A protein surface that sets carboxylates beside small hydrophobic groups poses a double problem: a binder must replace the water around any charge it buries while also covering the nonpolar carbon. The site on this abasic site processing protein from Gammaproteobacteria was such a surface, built from helices and flanking loops, and the binder was a 122-residue nanobody. Nothing was assayed; all structures and effects on binding were a model's predictions.

Target sequence: MCGRFTRDFTWQQVREFSHMLDLVVPAEDPAPAWNIAPTDPHPVIVAHGDGGLVQEMRWGLLPPWQKDTKLAFATINARLESVAEKPAFRGAWKQRRAIVPASGYYEWPVIDGKKRPHWIRLAESPVMLFGGVWETRSDGAGGSLLTYSIVTRAADPVIRPVHDRMPLILPPEVLQDWLHGDAEQAMAIAHAVPEPALVFHEVGAAVGNVRNQGAQLIEPLACPADGLFP

Starting nanobody: EVQLVESGGGLVQPGGSLTLSCAASGFTVSTYAMAWYRQAPGKKRELVAGINKLGITKYADSVKGRFTISRDNAKNSVYLQMNSLRAEDTAVYYCAASEGGGTNKESYFDYWGQGTLVTVSS

The two are predicted to dock like this:
Amino acid sequence: MCGRFTRDFTWQQVREFSHMLDLVVPAEDPAPAWNIAPTDPHPVIVAHGDGGLVQEMRWGLLPPWQKDTKLAFATINARLESVAEKPAFRGAWKQRRAIVPASGYYEWPVIDGKKRPHWIRLAESPVMLFGGVWETRSDGAGGSLLTYSIVTRAADPVIRPVHDRMPLILPPEVLQDWLHGDAEQAMAIAHAVPEPALVFHEVGAAVGNVRNQGAQLIEPLACPADGLFP
Amino acid sequence: EVQLVESGGGLVQPGGSLTLSCAASGFTVSTYAMAWYRQAPGKKRELVAGINKLGITKYADSVKGRFTISRDNAKNSVYLQMNSLRAEDTAVYYCAASEGGGTNKESYFDYWGQGTLVTVSS
Repeated sequence: MCGRFTRDFTWQQVREFSHMLDLVVPAEDPAPAWNIAPTDPHPVIVAHGDGGLVQEMRWGLLPPWQKDTKLAFATINARLESVAEKPAFRGAWKQRRAIVPASGYYEWPVIDGKKRPHWIRLAESPVMLFGGVWETRSDGAGGSLLTYSIVTRAADPVIRPVHDRMPLILPPEVLQDWLHGDAEQAMAIAHAVPEPALVFHEVGAAVGNVRNQGAQLIEPLACPADGLFP
Repeated sequence: EVQLVESGGGLVQPGGSLTLSCAASGFTVSTYAMAWYRQAPGKKRELVAGINKLGITKYADSVKGRFTISRDNAKNSVYLQMNSLRAEDTAVYYCAASEGGGTNKESYFDYWGQGTLVTVSS
């Protein structure tokens, strides 16, 4: 399950990585964040014209029937295996898929009886793109609230030592059809994405507290656990 | 120079079959999204079938189950197998290529062949 991730990129880097998608971005780069948690705001890419547009959204999709705006932790991730059928997600899967840009994410494998955080990223890109779904609703005060969920799937072998689930990571060649295709094509894309070239390293325990922030959170631990690398 | 050359069109009776071929030069077909479009007289050009860089195919509802797009990387070619042809399949068929890899909008396709005519008639 993806429950924490990082944002440390420029819109130029996102455009270069997603060059096959005609993307409308904000004038200013996003503020860096090294410990993004549920309810945090984040820039999310949605369909717009022939390409994409960046919209600010809250992490934790609000199902269409939910009357209040309380966080539903069950909806921070949408499992690919059920996303098309679950009532909370099926409408969004059909018509409101998203791309969630990140610089990396965290997982907490259990090593020697302890949860030990690891930071995971692409080996050769500062940007990775998660598949997601989103919803919109009235905020009850005349405005709109946009919320999103990250699509997850079974882990590829490279990540299996860390966790048995991973976010759906999209290569640049599918982004146009991910946003603009129908639900059948989106499901076919999700099952056909290649294994991403992920690398990871252990980080300090400070990231466990969502209030801790700063670039030091992703620094390699001086004495990392043995046995996670094959 | 990117070029797409269609062949295999002709006259066929209803219920018949045809295979269209698209020979590509100037690029490797596996590195682009490829599609077949068709245009009947007086109608807008429409997507018939597409195949993206990952090999995922898409079909217009009117041809699902009857037409199959395929790619042969060794021959640098794309094919459209058309079975159970109907009068409404009469059109000029165009091969198209998209460097950007999208298949869901005509505007994604940068390169087009000159077309091959398929006529389905008794």

Residues were numbered sequentially along each chain, without an antibody scheme. At the start, the nanobody's CDR2 loop lay against target Glu173, Val174, Ala188, Ile189 and Ala192, while CDR3 met a polar region including Asp50, Gln176, Asp177, His180 and Gln185. Each mutant was made from, and compared with, the best design so far, called the incumbent.

## Tryptophan at 104

Versus the incumbent, p.Asn104Trp was predicted to bind far worse. In CDR3, Asn104 had hydrogen-bonded to target Asp177 through both backbone and side chain, bonded to Gln185 and rested against His180. The mutant could not be placed reliably; presumably the bulky indole could not reproduce the small amide's bonds.

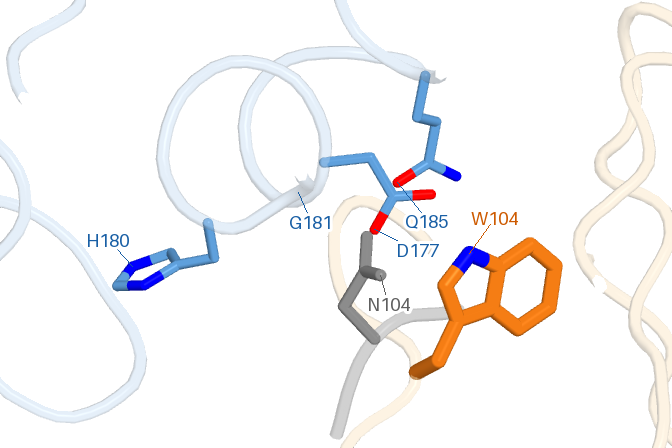
The p.Asn104Trp mutant is laid onto the earlier pose by target Asp177, His180 and Gln185, with the old side chain gray, the new one orange and target residues blue. Throughout, dashed lines are the polar contacts of just the one model drawn; a bond that most other predictions lack is treated as absent in the text.

## Tyrosine at 104

Predicted affinity for p.Asn104Tyr declined steeply from the incumbent's. No dependable pose emerged. Tyrosine can hydrogen-bond, but its hydroxyl probably lay too far from the backbone to serve target Asp177 and Gln185.

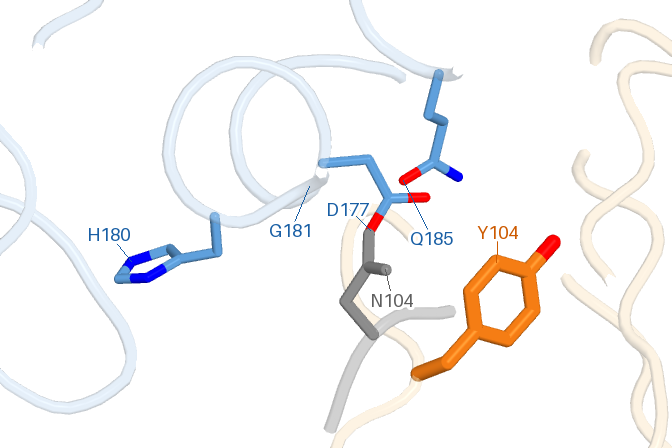
The p.Asn104Tyr mutant is laid onto the earlier pose by target Asp177, His180 and Gln185.

## Valine at 56

Computation gave p.Ile56Val tighter binding, and it became the incumbent. In CDR2, Ile56 had touched target Ala188, Ile189 and Ala192; valine, a carbon smaller, gave up Ala192. It may have fitted the helix more comfortably, but the contacts did not explain the gain.

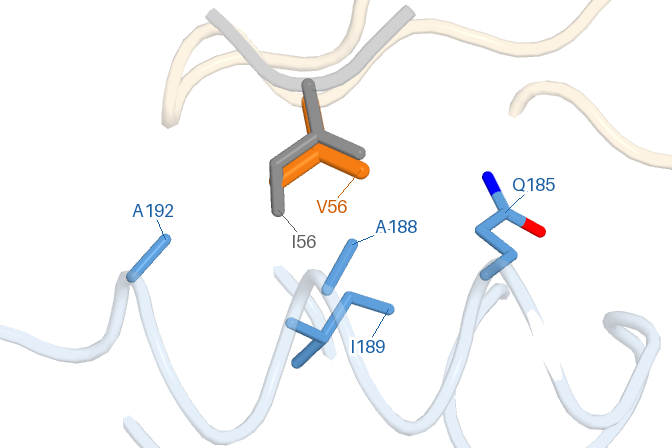
The p.Ile56Val substitution is shown with target Ala188, Ile189 and Ala192.

## Valine at 102

In the p.Gly102Val mutant, the modelled interaction was greatly weakened. The backbone hydrogen bond of this CDR3 residue moved from target Gln176 to Asp177. Binder Asn52 gained a bond to Asp177, and binder Thr103 met His180 but lost Gln185, while binder Asn104 lost His180 and its side-chain bond to Asp177. The branched residue apparently distorted the loop at a cost the new contacts did not repay.

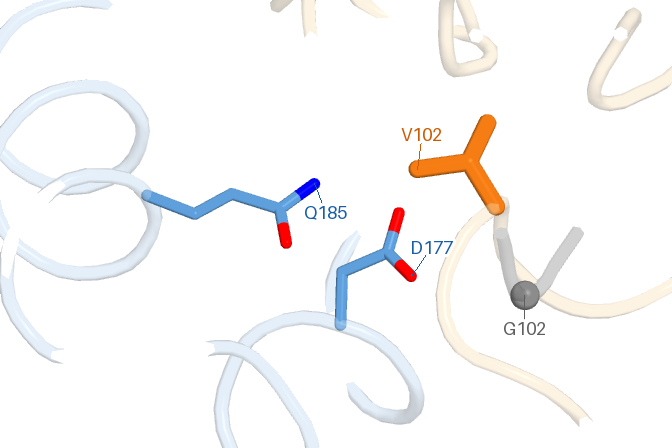
The p.Gly102Val substitution is shown with target Asp177 and Gln185, the old binder laid onto the new pose.

## Tryptophan at 53

Against the incumbent, p.Lys53Trp was expected to bind much worse. Lys53 of CDR2 had lain against target Glu173, whereas the mutant's placement was uncertain. A rigid, neutral ring was plausibly a poorer neighbour for the carboxylate than a flexible cation.

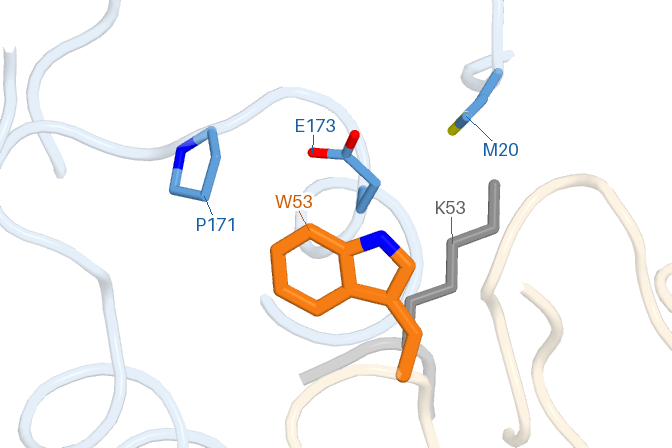
The p.Lys53Trp substitution is shown with target Met20, Pro171 and Glu173.

## Aspartate at 104

For p.Asn104Asp, predicted affinity fell far below the incumbent's. Asn104 had engaged target Asp177, His180, Gly181 and Gln185; the mutant yielded no trustworthy complex. Aspartate matches asparagine in size but lacks its donor group and would bring negative charge toward Asp177, so bulk alone seemed unable to explain this position's sensitivity.

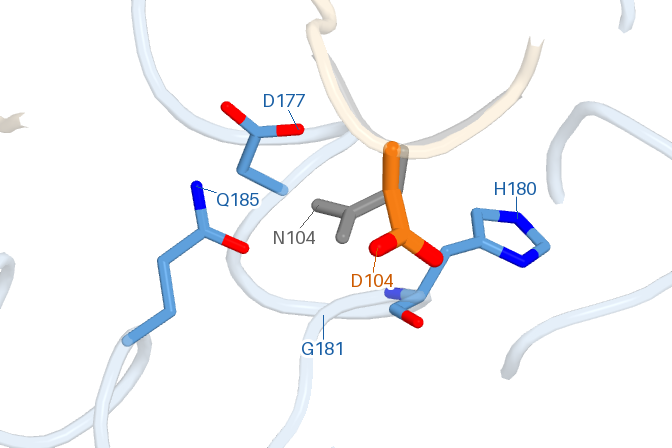
The p.Asn104Asp substitution is shown with target Asp177, His180, Gly181 and Gln185.

## Glutamate at 102

Much weaker binding was computed for p.Gly102Glu. Glycine's backbone had bonded to target Gln176, but the mutant's contacts could not be assigned. Repulsion from target Asp177 may have contributed, although the result with neutral valine suggested that the loop needed glycine's smallness or flexibility.

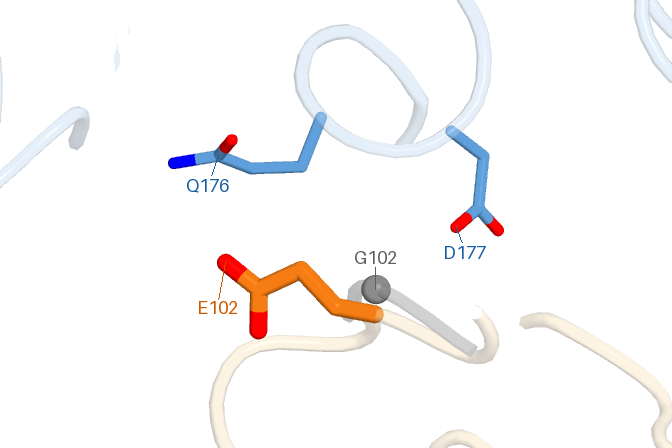
The p.Gly102Glu substitution is shown with target Gln176 and Asp177.

## Tyrosine at 54, arginine at 107

With p.Leu54Tyr and p.Ser107Arg together, the predicted interaction was strengthened, and both were carried forward. In CDR2, Tyr54 kept leucine's contacts with target Val174 and Ala192, reached Pro171 and Pro194, and hydrogen-bonded to Glu173. In CDR3, Arg107 replaced serine's hydrogen bond to target Asp50 with salt bridges to Asp22 and Asp50, while binder Lys105 lost its bond to the backbone of target Gly49. Aromatic rings suit prolines and arginine suits carboxylates, so either substitution, or both, could have produced the gain.

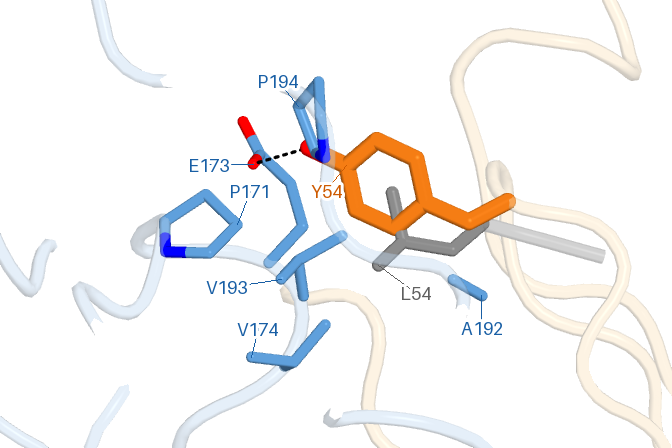
The p.Leu54Tyr substitution is shown with target Pro171, Glu173, Val174, Ala192 and Pro194.

## Arginine at 100

Predicted affinity improved with p.Gly100Arg, which became the incumbent. Gly100 of CDR3 had only grazed the target, whereas arginine lay against Met20 and formed a salt bridge with Asp22. Binder Lys105 gained contact with target Gln176 and binder Tyr108 bonded to the Asp22 backbone, though binder Gly102 lost its bond to Gln176. Another cation probably suited this acidic region.

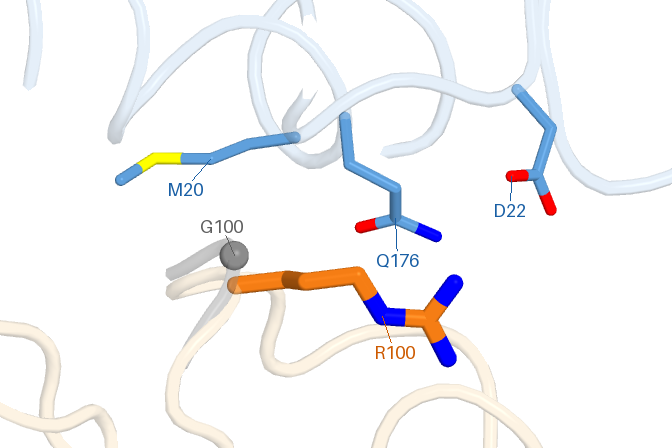
The p.Gly100Arg substitution is shown with target Met20, Asp22 and Gln176.

## Asparagine at 103

Computed binding for p.Thr103Asn was far weaker. Thr103 of CDR3 had hydrogen-bonded to target Asp177 and Gln185, with its backbone also engaging Asp177. No convincing arrangement was found for the mutant, suggesting that a longer amide could not stand in for the closely held hydroxyl.

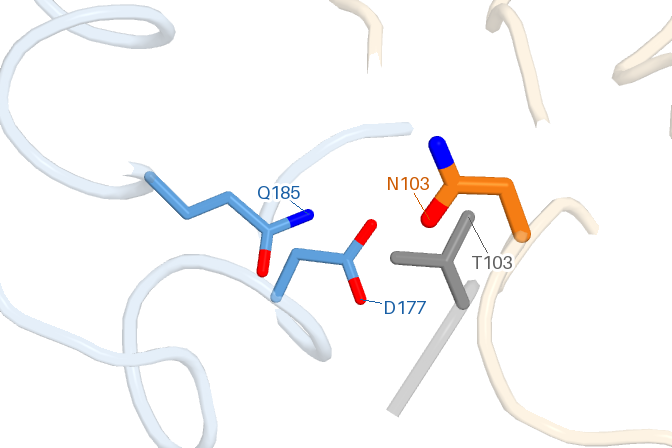
The p.Thr103Asn substitution is shown with target Asp177 and Gln185.

## Leucine at 29

In the p.Val29Leu mutant, the modelled interaction was essentially preserved, and the incumbent kept valine. Neither residue at this CDR1 position made lasting contact with the target, which probably explained why the exchange mattered little.

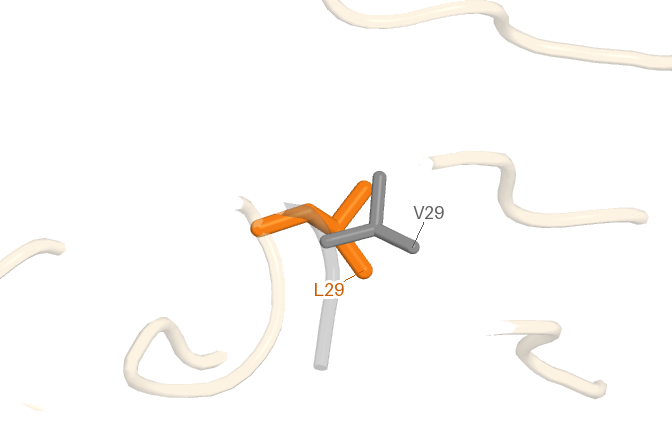
The p.Val29Leu substitution is shown, with no target residue near enough to draw.

## Leucine at 54, tryptophan at 104

Versus the incumbent, p.Tyr54Leu with p.Asn104Trp was predicted to bind far worse. The pair removed both the phenol that met target Pro171, Glu173, Val174 and Pro194 and the amide that bonded to Asp177 and Gln185, leaving the pose unresolved. Tryptophan had already been damaging alone and might have sufficed; leucine's share could not be separated.

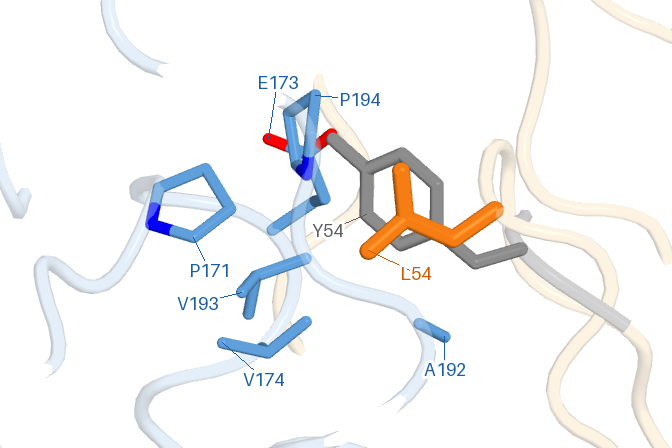
The p.Tyr54Leu substitution is shown with target Pro171, Glu173, Val174 and Pro194.

## Asparagine at 102

Expected affinity dropped sharply with p.Gly102Asn. By now Gly102 only brushed target Gln176 and Asp177, yet its replacement left no reliable binding geometry. As nonpolar, acidic and neutral polar residues had all fared badly, glycine's value probably lay in the loop shape it permitted.

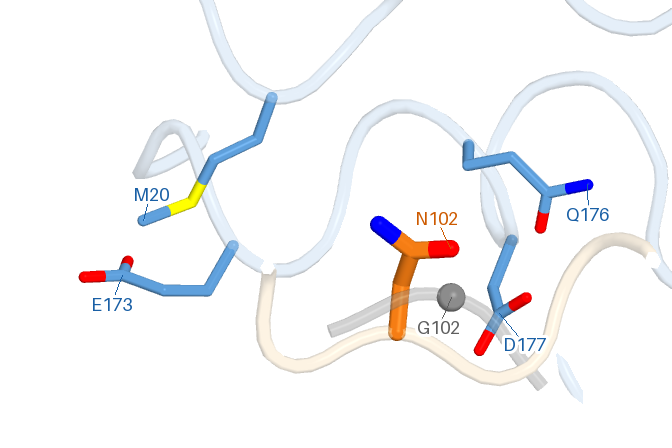
The p.Gly102Asn mutant is laid onto the earlier pose by target Met20, Glu173, Gln176 and Asp177.

## Phenylalanine at 108

Tighter binding was computed for p.Tyr108Phe, and the substitution was kept. Tyr108 of CDR3 had touched target Asp22, Asp50 and Gln176 and hydrogen-bonded to the backbones of both aspartates. Phenylalanine kept only Gln176 but reached target Leu21, as did binder Arg107. Meanwhile binder Arg100 lost its contacts with Met20 and Asp22, and binder Lys105 left Gln176. Without its hydroxyl the ring may have settled into a more nonpolar position, although the contacts did not fully explain the net gain.

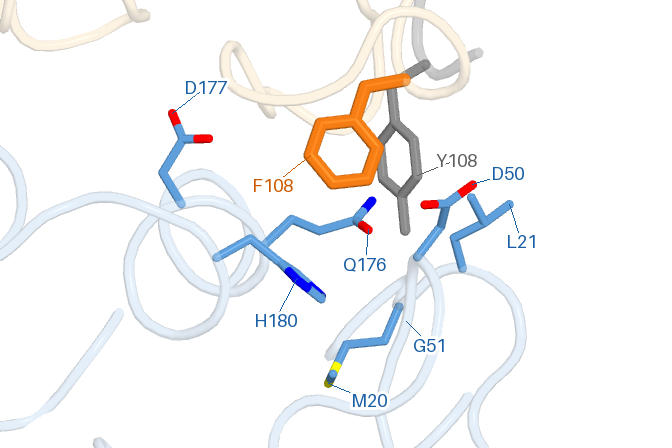
The p.Tyr108Phe substitution is shown with target Leu21, Asp50 and Gln176.

## Histidine at 104, tyrosine at 107

In the mutant carrying p.Asn104His and p.Arg107Tyr, the predicted interaction was severely weakened. Asn104 had bonded to target Asp177 and Gln185, while Arg107 had touched Leu21 and paired with Asp22 and Asp50. The new residues could not be positioned with confidence. Loss of the amide, the charge or both may have been responsible.

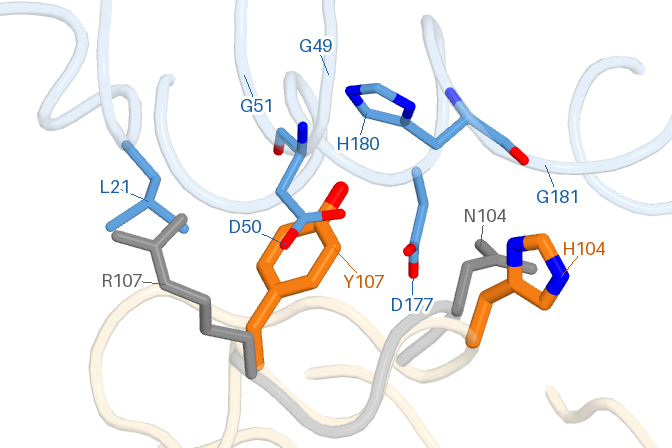
The mutant with p.Asn104His and p.Arg107Tyr is laid onto the earlier pose by target Leu21, Asp50, Asp177 and His180.

## The best design and the site's preferences

The best design carried p.Leu54Tyr, p.Ile56Val, p.Gly100Arg, p.Ser107Arg and p.Tyr108Phe. It was predicted to bind far better than the starting nanobody, with a confidently modelled interface.

Final nanobody: EVQLVESGGGLVQPGGSLTLSCAASGFTVSTYAMAWYRQAPGKKRELVAGINKYGVTKYADSVKGRFTISRDNAKNSVYLQMNSLRAEDTAVYYCAASERGGTNKERFFDYWGQGTLVTVSS

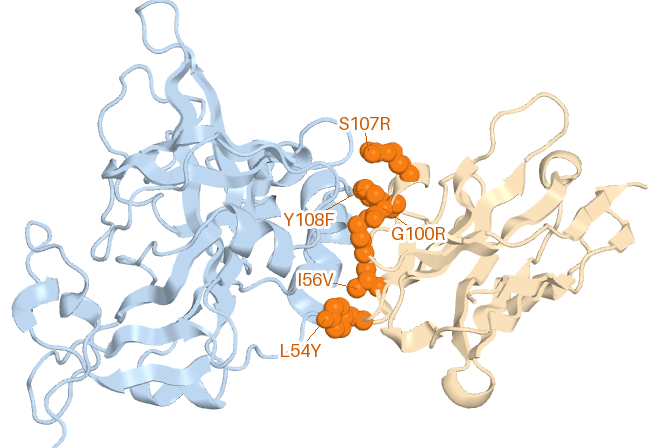
The final complex is shown with the target pale blue, the binder pale orange and the side chains that differ from the start as orange spheres.

The predictions favored a precise polar core in CDR3: the hydroxyl of Thr103 and the amide of Asn104 against target Asp177 and Gln185, preceded by a flexible Gly102. Around it they favored cations facing carboxylates, with Lys53 at target Glu173, Lys105 at Asp50, and Arg107 at Asp22 and Asp50. Binder Arg100 helped when introduced, although its salt bridge did not persist.

On the nonpolar patches, the preferred design placed a compact Val56 on target Ala188 and Ile189, Phe108 beside Leu21, and Tyr54 across Pro171, Val174, Ala192 and Pro194, though Tyr54 and Arg107 were supported only as a pair. The predictions argued against adding a side chain at binder position 102, trading Lys53 for a bulky aromatic, or replacing Thr103 or Asn104, even with another small polar residue.